Student: The site on this target, a DUF1036 domain-containing protein from Paenibacillus, features a phenylalanine on a strand, followed by a loop bearing leucines. The target sequence is: MGFSFRNATNAPLFISFGYFNLLCRPTTFVKTGWYRVDPGQTRQVWSGFVGGQTFYYYAEDAFGRRWAGQFFTQVPSTPYRWCWDTGCSTCRTVGFRGIRLGLLVANFTLTLTTIRSARNAVGPVALPSKGISSLRKVPTGMPGKKQVGRPLLGGRTSNRLWLPPK

The starting design, a helical minibinder, is: HQQQEEEELEEKLEKFQFYGLIAAQLAQHYEETGDEGALRLARRYVRKMKRMMEENPKIRKMMEENFPQFLNVDDEEFLRLLVKLYQ

Co-folded model of the target and the binder:
């Protein structure tokens, strides 16, 4: 069981991953990174049953390619494991993509690649291992229903940080 | 002609599964910190899930087909299995 990323590009990827955690407030999600995934590697970032959950991800490479979406939050340049609403004065704002898995999906792999998305462009795309039918609509208001503002979460409980993923 | 019953079942299944995730996270928090309040709340979510299985034959059938280890166990074993499922 688990959630994995496969890097089908020619460059190392640096991935941030978001998952539900009821101890985070007001947005009950954790964001954590940076997972390095080298070309051709598959790396697990979540161990356990994935079905019925919404996850978030953001990825970038050294060539400026970004797997980015509409769920904005701040991220640091160093490894981290923060509640979604945590930020800092030196952080940058990036947009995570959301992915919601079907109820009985026990494990899942998301392949990050670049393809021509039209006759004239190469775009960062993500290919689900179970096909599109295993996906459900992501709630539009979660996480980051509002634009990321100044961090309100600086206290011990909201910033109860763990070691970064390896 | 709309499949309103199918939409209502999907909503219940989502709630049912979400209760399982919440219970597992509360129990994991108890294991890490000793917070007895977290454990008591986790048990309440297990009882909600059991009630939903009793009240919804289609939920019970889904569990029989896909997660038979959760059937006919006490609340503590149910919670242990949830923690294992989400680890």

How do they meet?

Tutor: That residue is the target's Phe20. The binder's first helix lies against it and reaches the target's Leu22, Leu23, Arg100 and Leu103. The third helix meets the target's Leu104, and the fourth its Phe49. All structures and outcomes here come from computer predictions, with nothing measured. Each variant is compared with the parent sequence, the best design up to that point.

Student: What happens with Glu14Lys and Glu32Gln in the binder's first helix?

Tutor: The pair is predicted to bind worse. Glu14 forms a salt bridge with the target's Arg100, while Glu32 has no steady contact. The variant cannot be placed reliably, but a positive lysine facing arginine is a plausible cause.

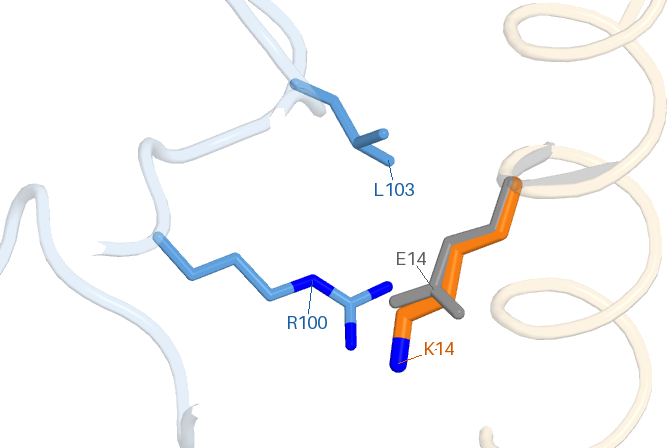
Glu14Lys, overlaid on the parent's pose near Arg100 and Leu103, with the old side chain gray, the new one orange and target residues blue. These views use one predicted model apiece and draw its polar contacts as dashes; the discussion ignores those that don't recur across predictions.

Student: And Phe18His, further along that helix?

Tutor: Predicted binding is essentially unchanged, so the parent stays. The binder shifts, and its Gln17 now touches the target's Gly52. Both rings pack against the target's Phe20, suggesting that a smaller, more polar ring can serve here.

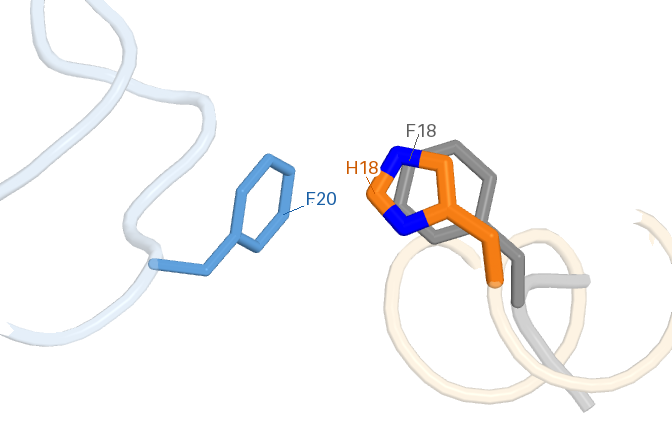
Phe18His beside the target's Phe20.

Student: What about Gln25Met with Leu26Met?

Tutor: They are predicted to weaken binding greatly. The binder's Gln25 hydrogen-bonds to the backbone of the target's Phe20 and Leu22, and Leu26 rests on Leu22. No dependable pose emerges for the variant. Methionine cannot reproduce the amide's hydrogen bonds, which may explain the loss, though either substitution could contribute.

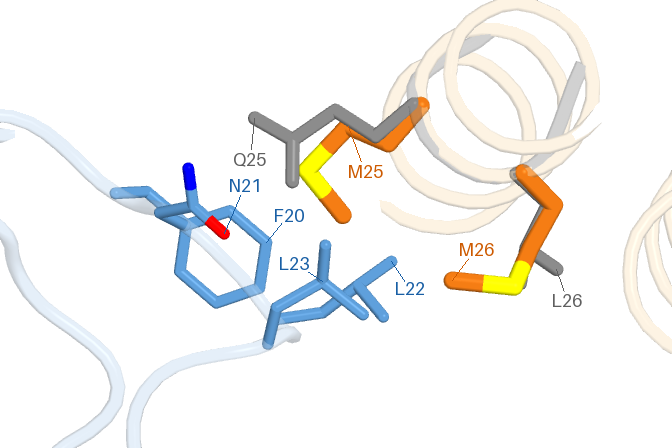
Gln25Met and Leu26Met, overlaid on the parent's pose by the target's Phe20, Asn21, Leu22 and Leu23.

Student: Suppose we combine His29Tyr in the first helix with Tyr86Thr in the fourth?

Tutor: That is computed to be highly unfavorable. In the parent, His29 touches the target's Leu23 and Tyr86 lies against its Phe49; the variant's placement is uncertain. Threonine offers much less surface than an aromatic ring, but the bulkier residue at 29 could also interfere.

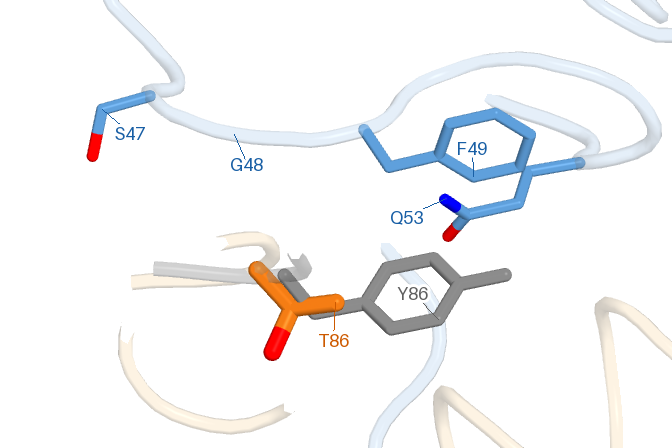
Tyr86Thr near the target's Ser47, Gly48, Phe49 and Gln53.

Student: How does Leu21Gln, in the first helix, fare with Tyr86Asn?

Tutor: Predicted binding is sharply reduced. The binder's Leu21 normally packs against the target's Phe20 and Gln53, and Tyr86 against Phe49. The new pose is too uncertain to interpret, but polar amides probably cover those target rings poorly.

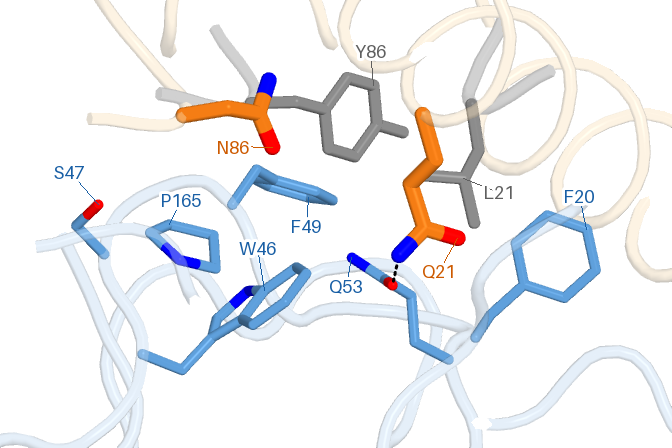
Leu21Gln and Tyr86Asn, with target residues including Phe20, Trp46, Phe49 and Gln53.

Student: And Asn66Gln, in the third helix, with Tyr86Glu?

Tutor: This variant is predicted to bind much worse, again without a trustworthy pose. Asn66 touches the target's Leu104 in the parent, and glutamate would bring a charge beside the target's Phe49. These replacements of Tyr86 all point toward keeping its ring, though each comes with another substitution.

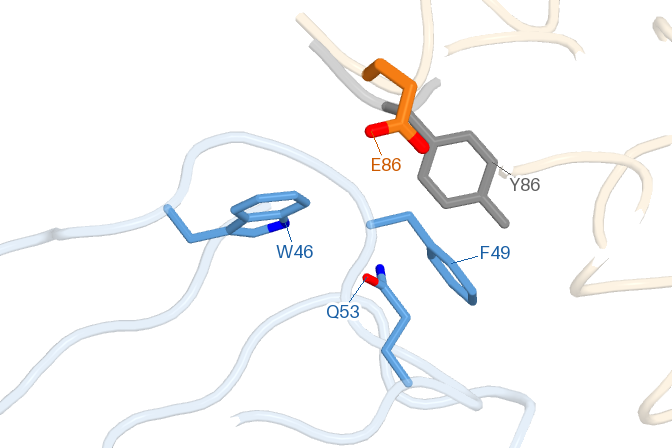
Tyr86Glu, overlaid on the parent's pose near the target's Trp46, Phe49 and Gln53.

Student: What do Glu32Ile and Asn66Ile do?

Tutor: They are predicted to weaken binding. Of the original residues, only Asn66 holds a steady contact, with the target's Leu104. Isoleucine might seem a natural partner for leucine, but the variant has no convincing placement, and the contacts leave the loss unexplained.

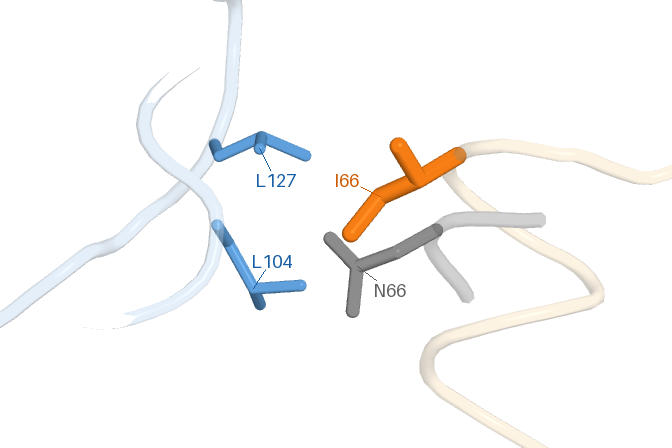
Asn66Ile near the target's Leu104 and Leu127.

Student: What about Glu31Leu alone?

Tutor: Predicted binding stays about the same, and the substitution is not kept. The pose moves, but neither side chain at this first-helix position steadily touches the target, so the added hydrophobic surface presumably finds no partner.

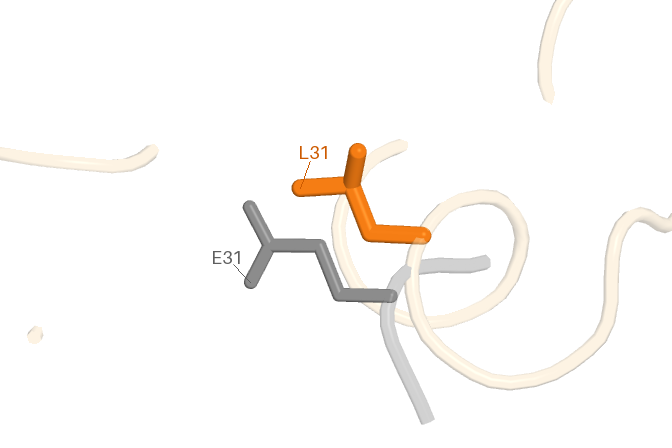
Glu31Leu, with no target residue close enough to draw.

Student: How about Met62Phe in the third helix, with Gln87His at the binder's C-terminus?

Tutor: The pair is predicted to bind better and becomes the parent sequence. Met62 only grazes the target's Leu104, whereas Phe62 packs against it in a shifted pose. Residue 87 hydrogen-bonds through its backbone to the target's Ser47 either way. The broad ring is the likelier contributor, but this variant cannot separate the two.

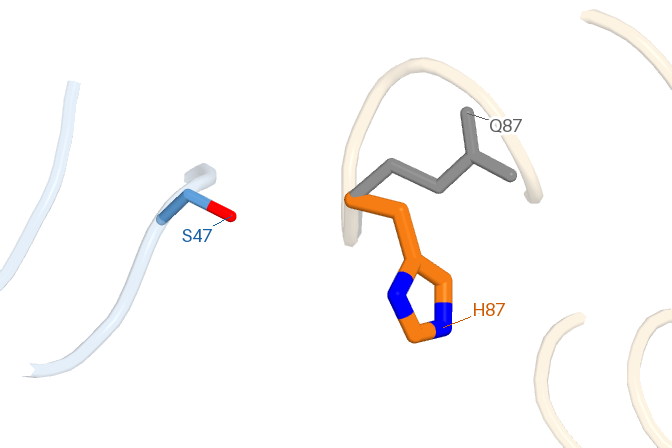
Gln87His beside the target's Ser47, with the old binder overlaid on the new pose.

Student: On that parent, what does Gln17Asn do?

Tutor: It is computed to be strongly unfavorable. From the first helix, Gln17 hydrogen-bonds to the backbone of the target's Gly51. Asn17 bonds to the Gly52 backbone instead and touches Leu103. The shorter amide may fit this spot poorly, although the contacts alone do not account for so large a loss.

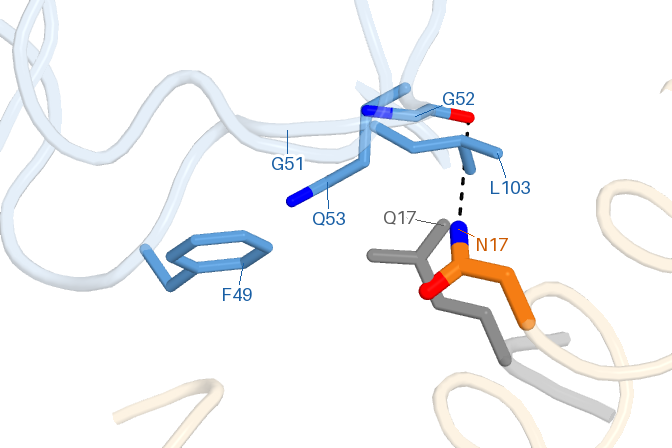
Gln17Asn among the target's Phe49, Gly51, Gly52, Gln53 and Leu103.

Student: And Phe18His together with Glu32Thr?

Tutor: Predicted binding is improved, and both substitutions are carried forward. In this parent, Phe18 touches the target's Phe20 and Trp162; His18 keeps only Phe20. Neither residue at 32 makes a steady contact, so the gain has no evident structural explanation. Phe18His alone was neutral in the earlier parent, but that does not establish Thr32 as the cause.

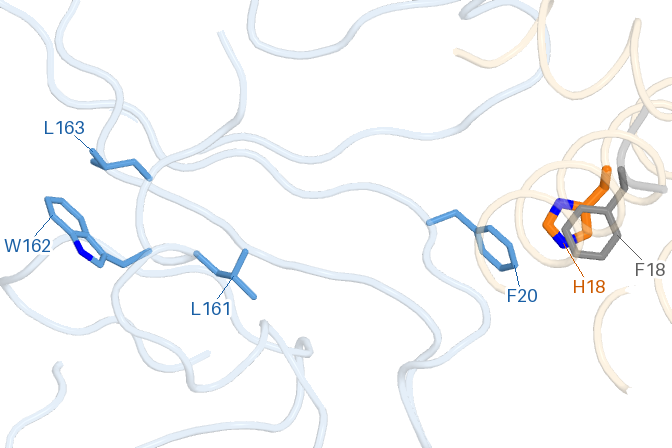
Phe18His with the target's Phe20, Leu161, Trp162 and Leu163.

Student: What happens with Phe62Tyr and Asn66Gln?

Tutor: They are predicted to weaken binding substantially. Phe62 now packs against both Leu103 and Leu104 of the target. Tyr62 keeps Leu104 but trades the Leu103 packing for a hydrogen bond to its backbone, while residue 66 touches Leu104 before and after. The hydroxyl may disturb a nonpolar fit, or the longer amide may be responsible.

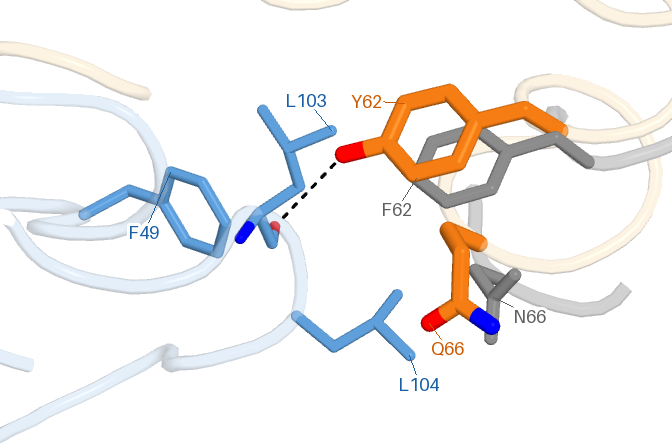
Phe62Tyr and Asn66Gln near the target's Phe49, Leu103 and Leu104.

Student: What about Leu21Ala by itself?

Tutor: It is predicted to bind far worse. Leu21 fills the space against the target's Phe20 and Gln53, and with alanine the binder has no well-defined pose. A methyl group is probably too small. Together with the Leu21Gln variant, this suggests a need for nonpolar bulk.

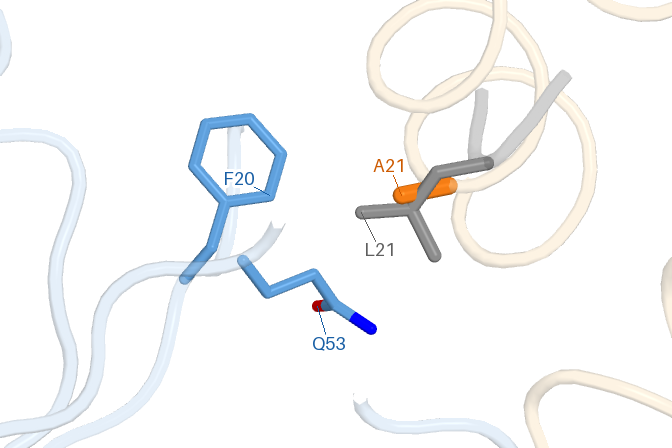
Leu21Ala beside the target's Phe20 and Gln53.

Student: And Glu10Asp, early in the first helix?

Tutor: Predicted binding is greatly reduced. Glu10 packs against the target's Arg136 and forms a salt bridge with it. With Asp10, the pose shifts and the position loses steady contact. The charge is the same but the side chain is one carbon shorter, so reach appears to matter.

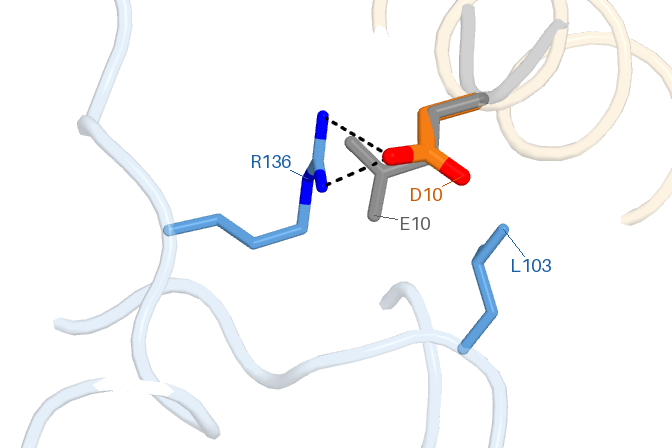
Glu10Asp near the target's Leu103 and Arg136.

Student: What if Phe62Met restores the original residue?

Tutor: The reversal is computed to be very unfavorable. Phe62 covers the target's Leu103 and Leu104, whereas methionine holds steadily to neither. This isolates position 62 and supports the idea that its ring drove the earlier predicted gain.

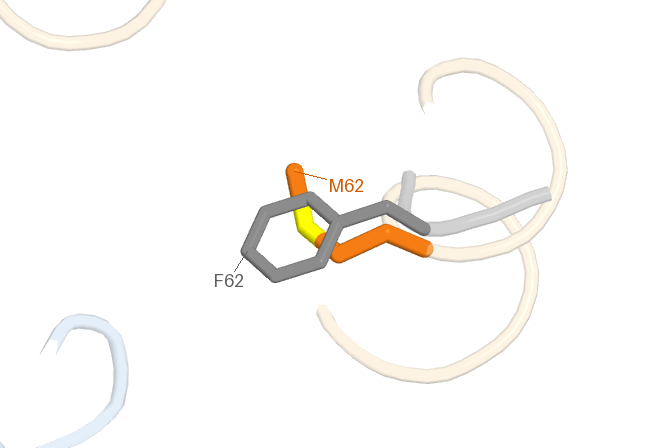
Phe62Met, with the old binder overlaid on the new pose and no target residue close enough to draw.

Student: How do Glu10Lys and Phe62Leu fare together?

Tutor: They are predicted to bind worse. Lys10 loses the salt bridge to the target's Arg136, and Leu62 loses the packing on Leu103 and Leu104. The binder shifts, and its His18 gains a hydrogen bond to the target's Gly141 backbone and packing against Met142 and Pro143. That may cushion the loss.

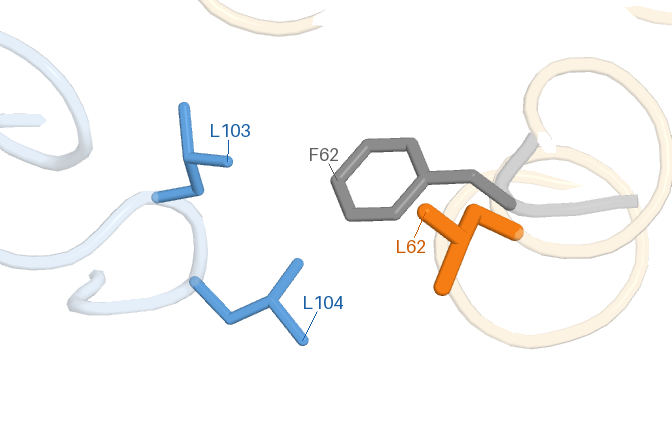
Phe62Leu near the target's Leu103 and Leu104.

Student: And Gln17Leu?

Tutor: It is predicted to strengthen binding greatly, giving a new parent sequence. In the preceding parent, Gln17 hydrogen-bonds to the backbone of the target's Leu103; Leu17 packs against that residue instead. The binder's Glu11 also gains salt bridges to the target's Arg100 and Arg136. Since asparagine touches Leu103 too, contact alone seems insufficient: this spot probably favors a nonpolar side chain over either amide.

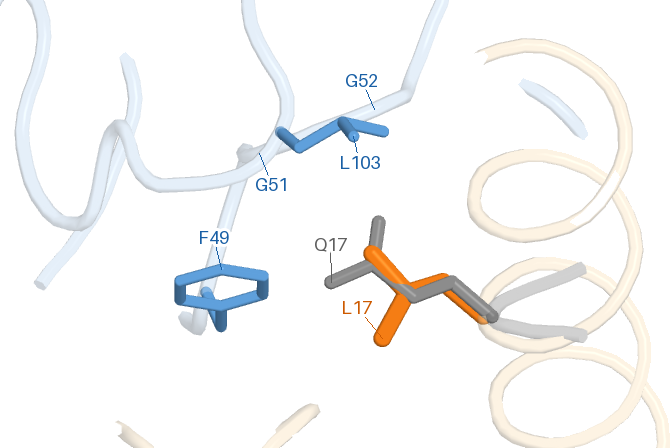
Gln17Leu among the target's Phe49, Gly51, Gly52 and Leu103.

Student: What about Glu10His with Leu26Ile?

Tutor: Predicted binding is about unchanged, so the parent is retained. His10 touches the target's Leu103, as Glu10 does in this parent, and Ile26 keeps the contact with Leu22. The pose shifts, and salt bridges disappear from position 10 to Arg136, from the binder's Glu11 to both arginines, and from its Glu14 to Arg136. With Leu17 present, packing may matter more than these charge pairs.

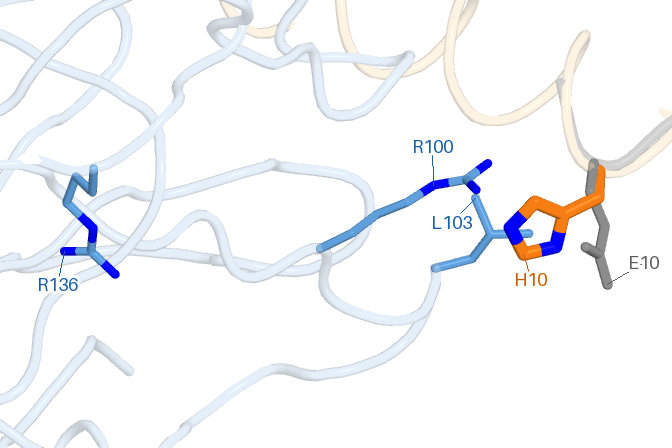
Glu10His near the target's Arg100, Leu103 and Arg136.

Student: Which design comes out best overall?

Tutor: The one carrying Gln17Leu, Phe18His, Glu32Thr, Met62Phe and Gln87His. It is predicted to bind far better than the start, with a confidently modelled interface. Its sequence is: HQQQEEEELEEKLEKFLHYGLIAAQLAQHYETTGDEGALRLARRYVRKMKRMMEENPKIRKFMEENFPQFLNVDDEEFLRLLVKLYH

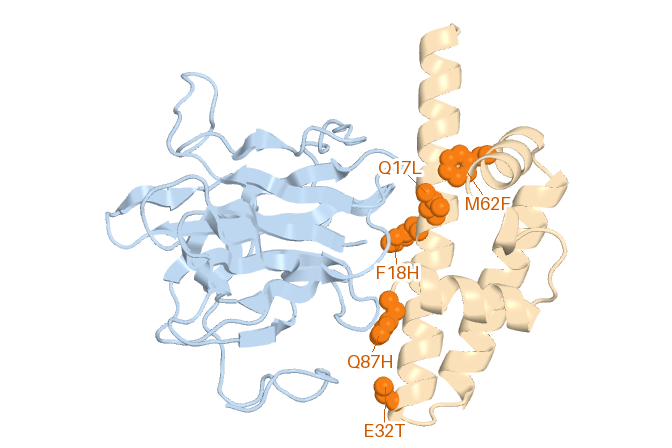
The final complex, with the target pale blue, the binder pale orange and side chains that differ from the start as orange spheres.

Student: So what does this target want from a binder?

Tutor: The predictions favor nonpolar packing at the core: binder Leu17 against the target's Leu103, Phe62 across Leu103 and Leu104, and Leu21 against Phe20 and Gln53. Single substitutions support each of these. Position 18 accepts either phenylalanine or histidine beside Phe20.

Paired substitutions argue less directly for keeping the binder's Gln25 bonded to the backbone of the target's Phe20 and Leu22, Tyr86 on Phe49, His29 on Leu23 and Asn66 on Leu104. Binder glutamates at 10, 11 and 14 complement the target's Arg100 and Arg136, though several of those salt bridges appear dispensable once Leu17 is present.

The predictions disfavor shortening the binder's side chains at 10 or 21, an amide at 17, and replacing Phe62. More tentatively, they warn against lysine facing the target's arginines and against losing the ring at 86.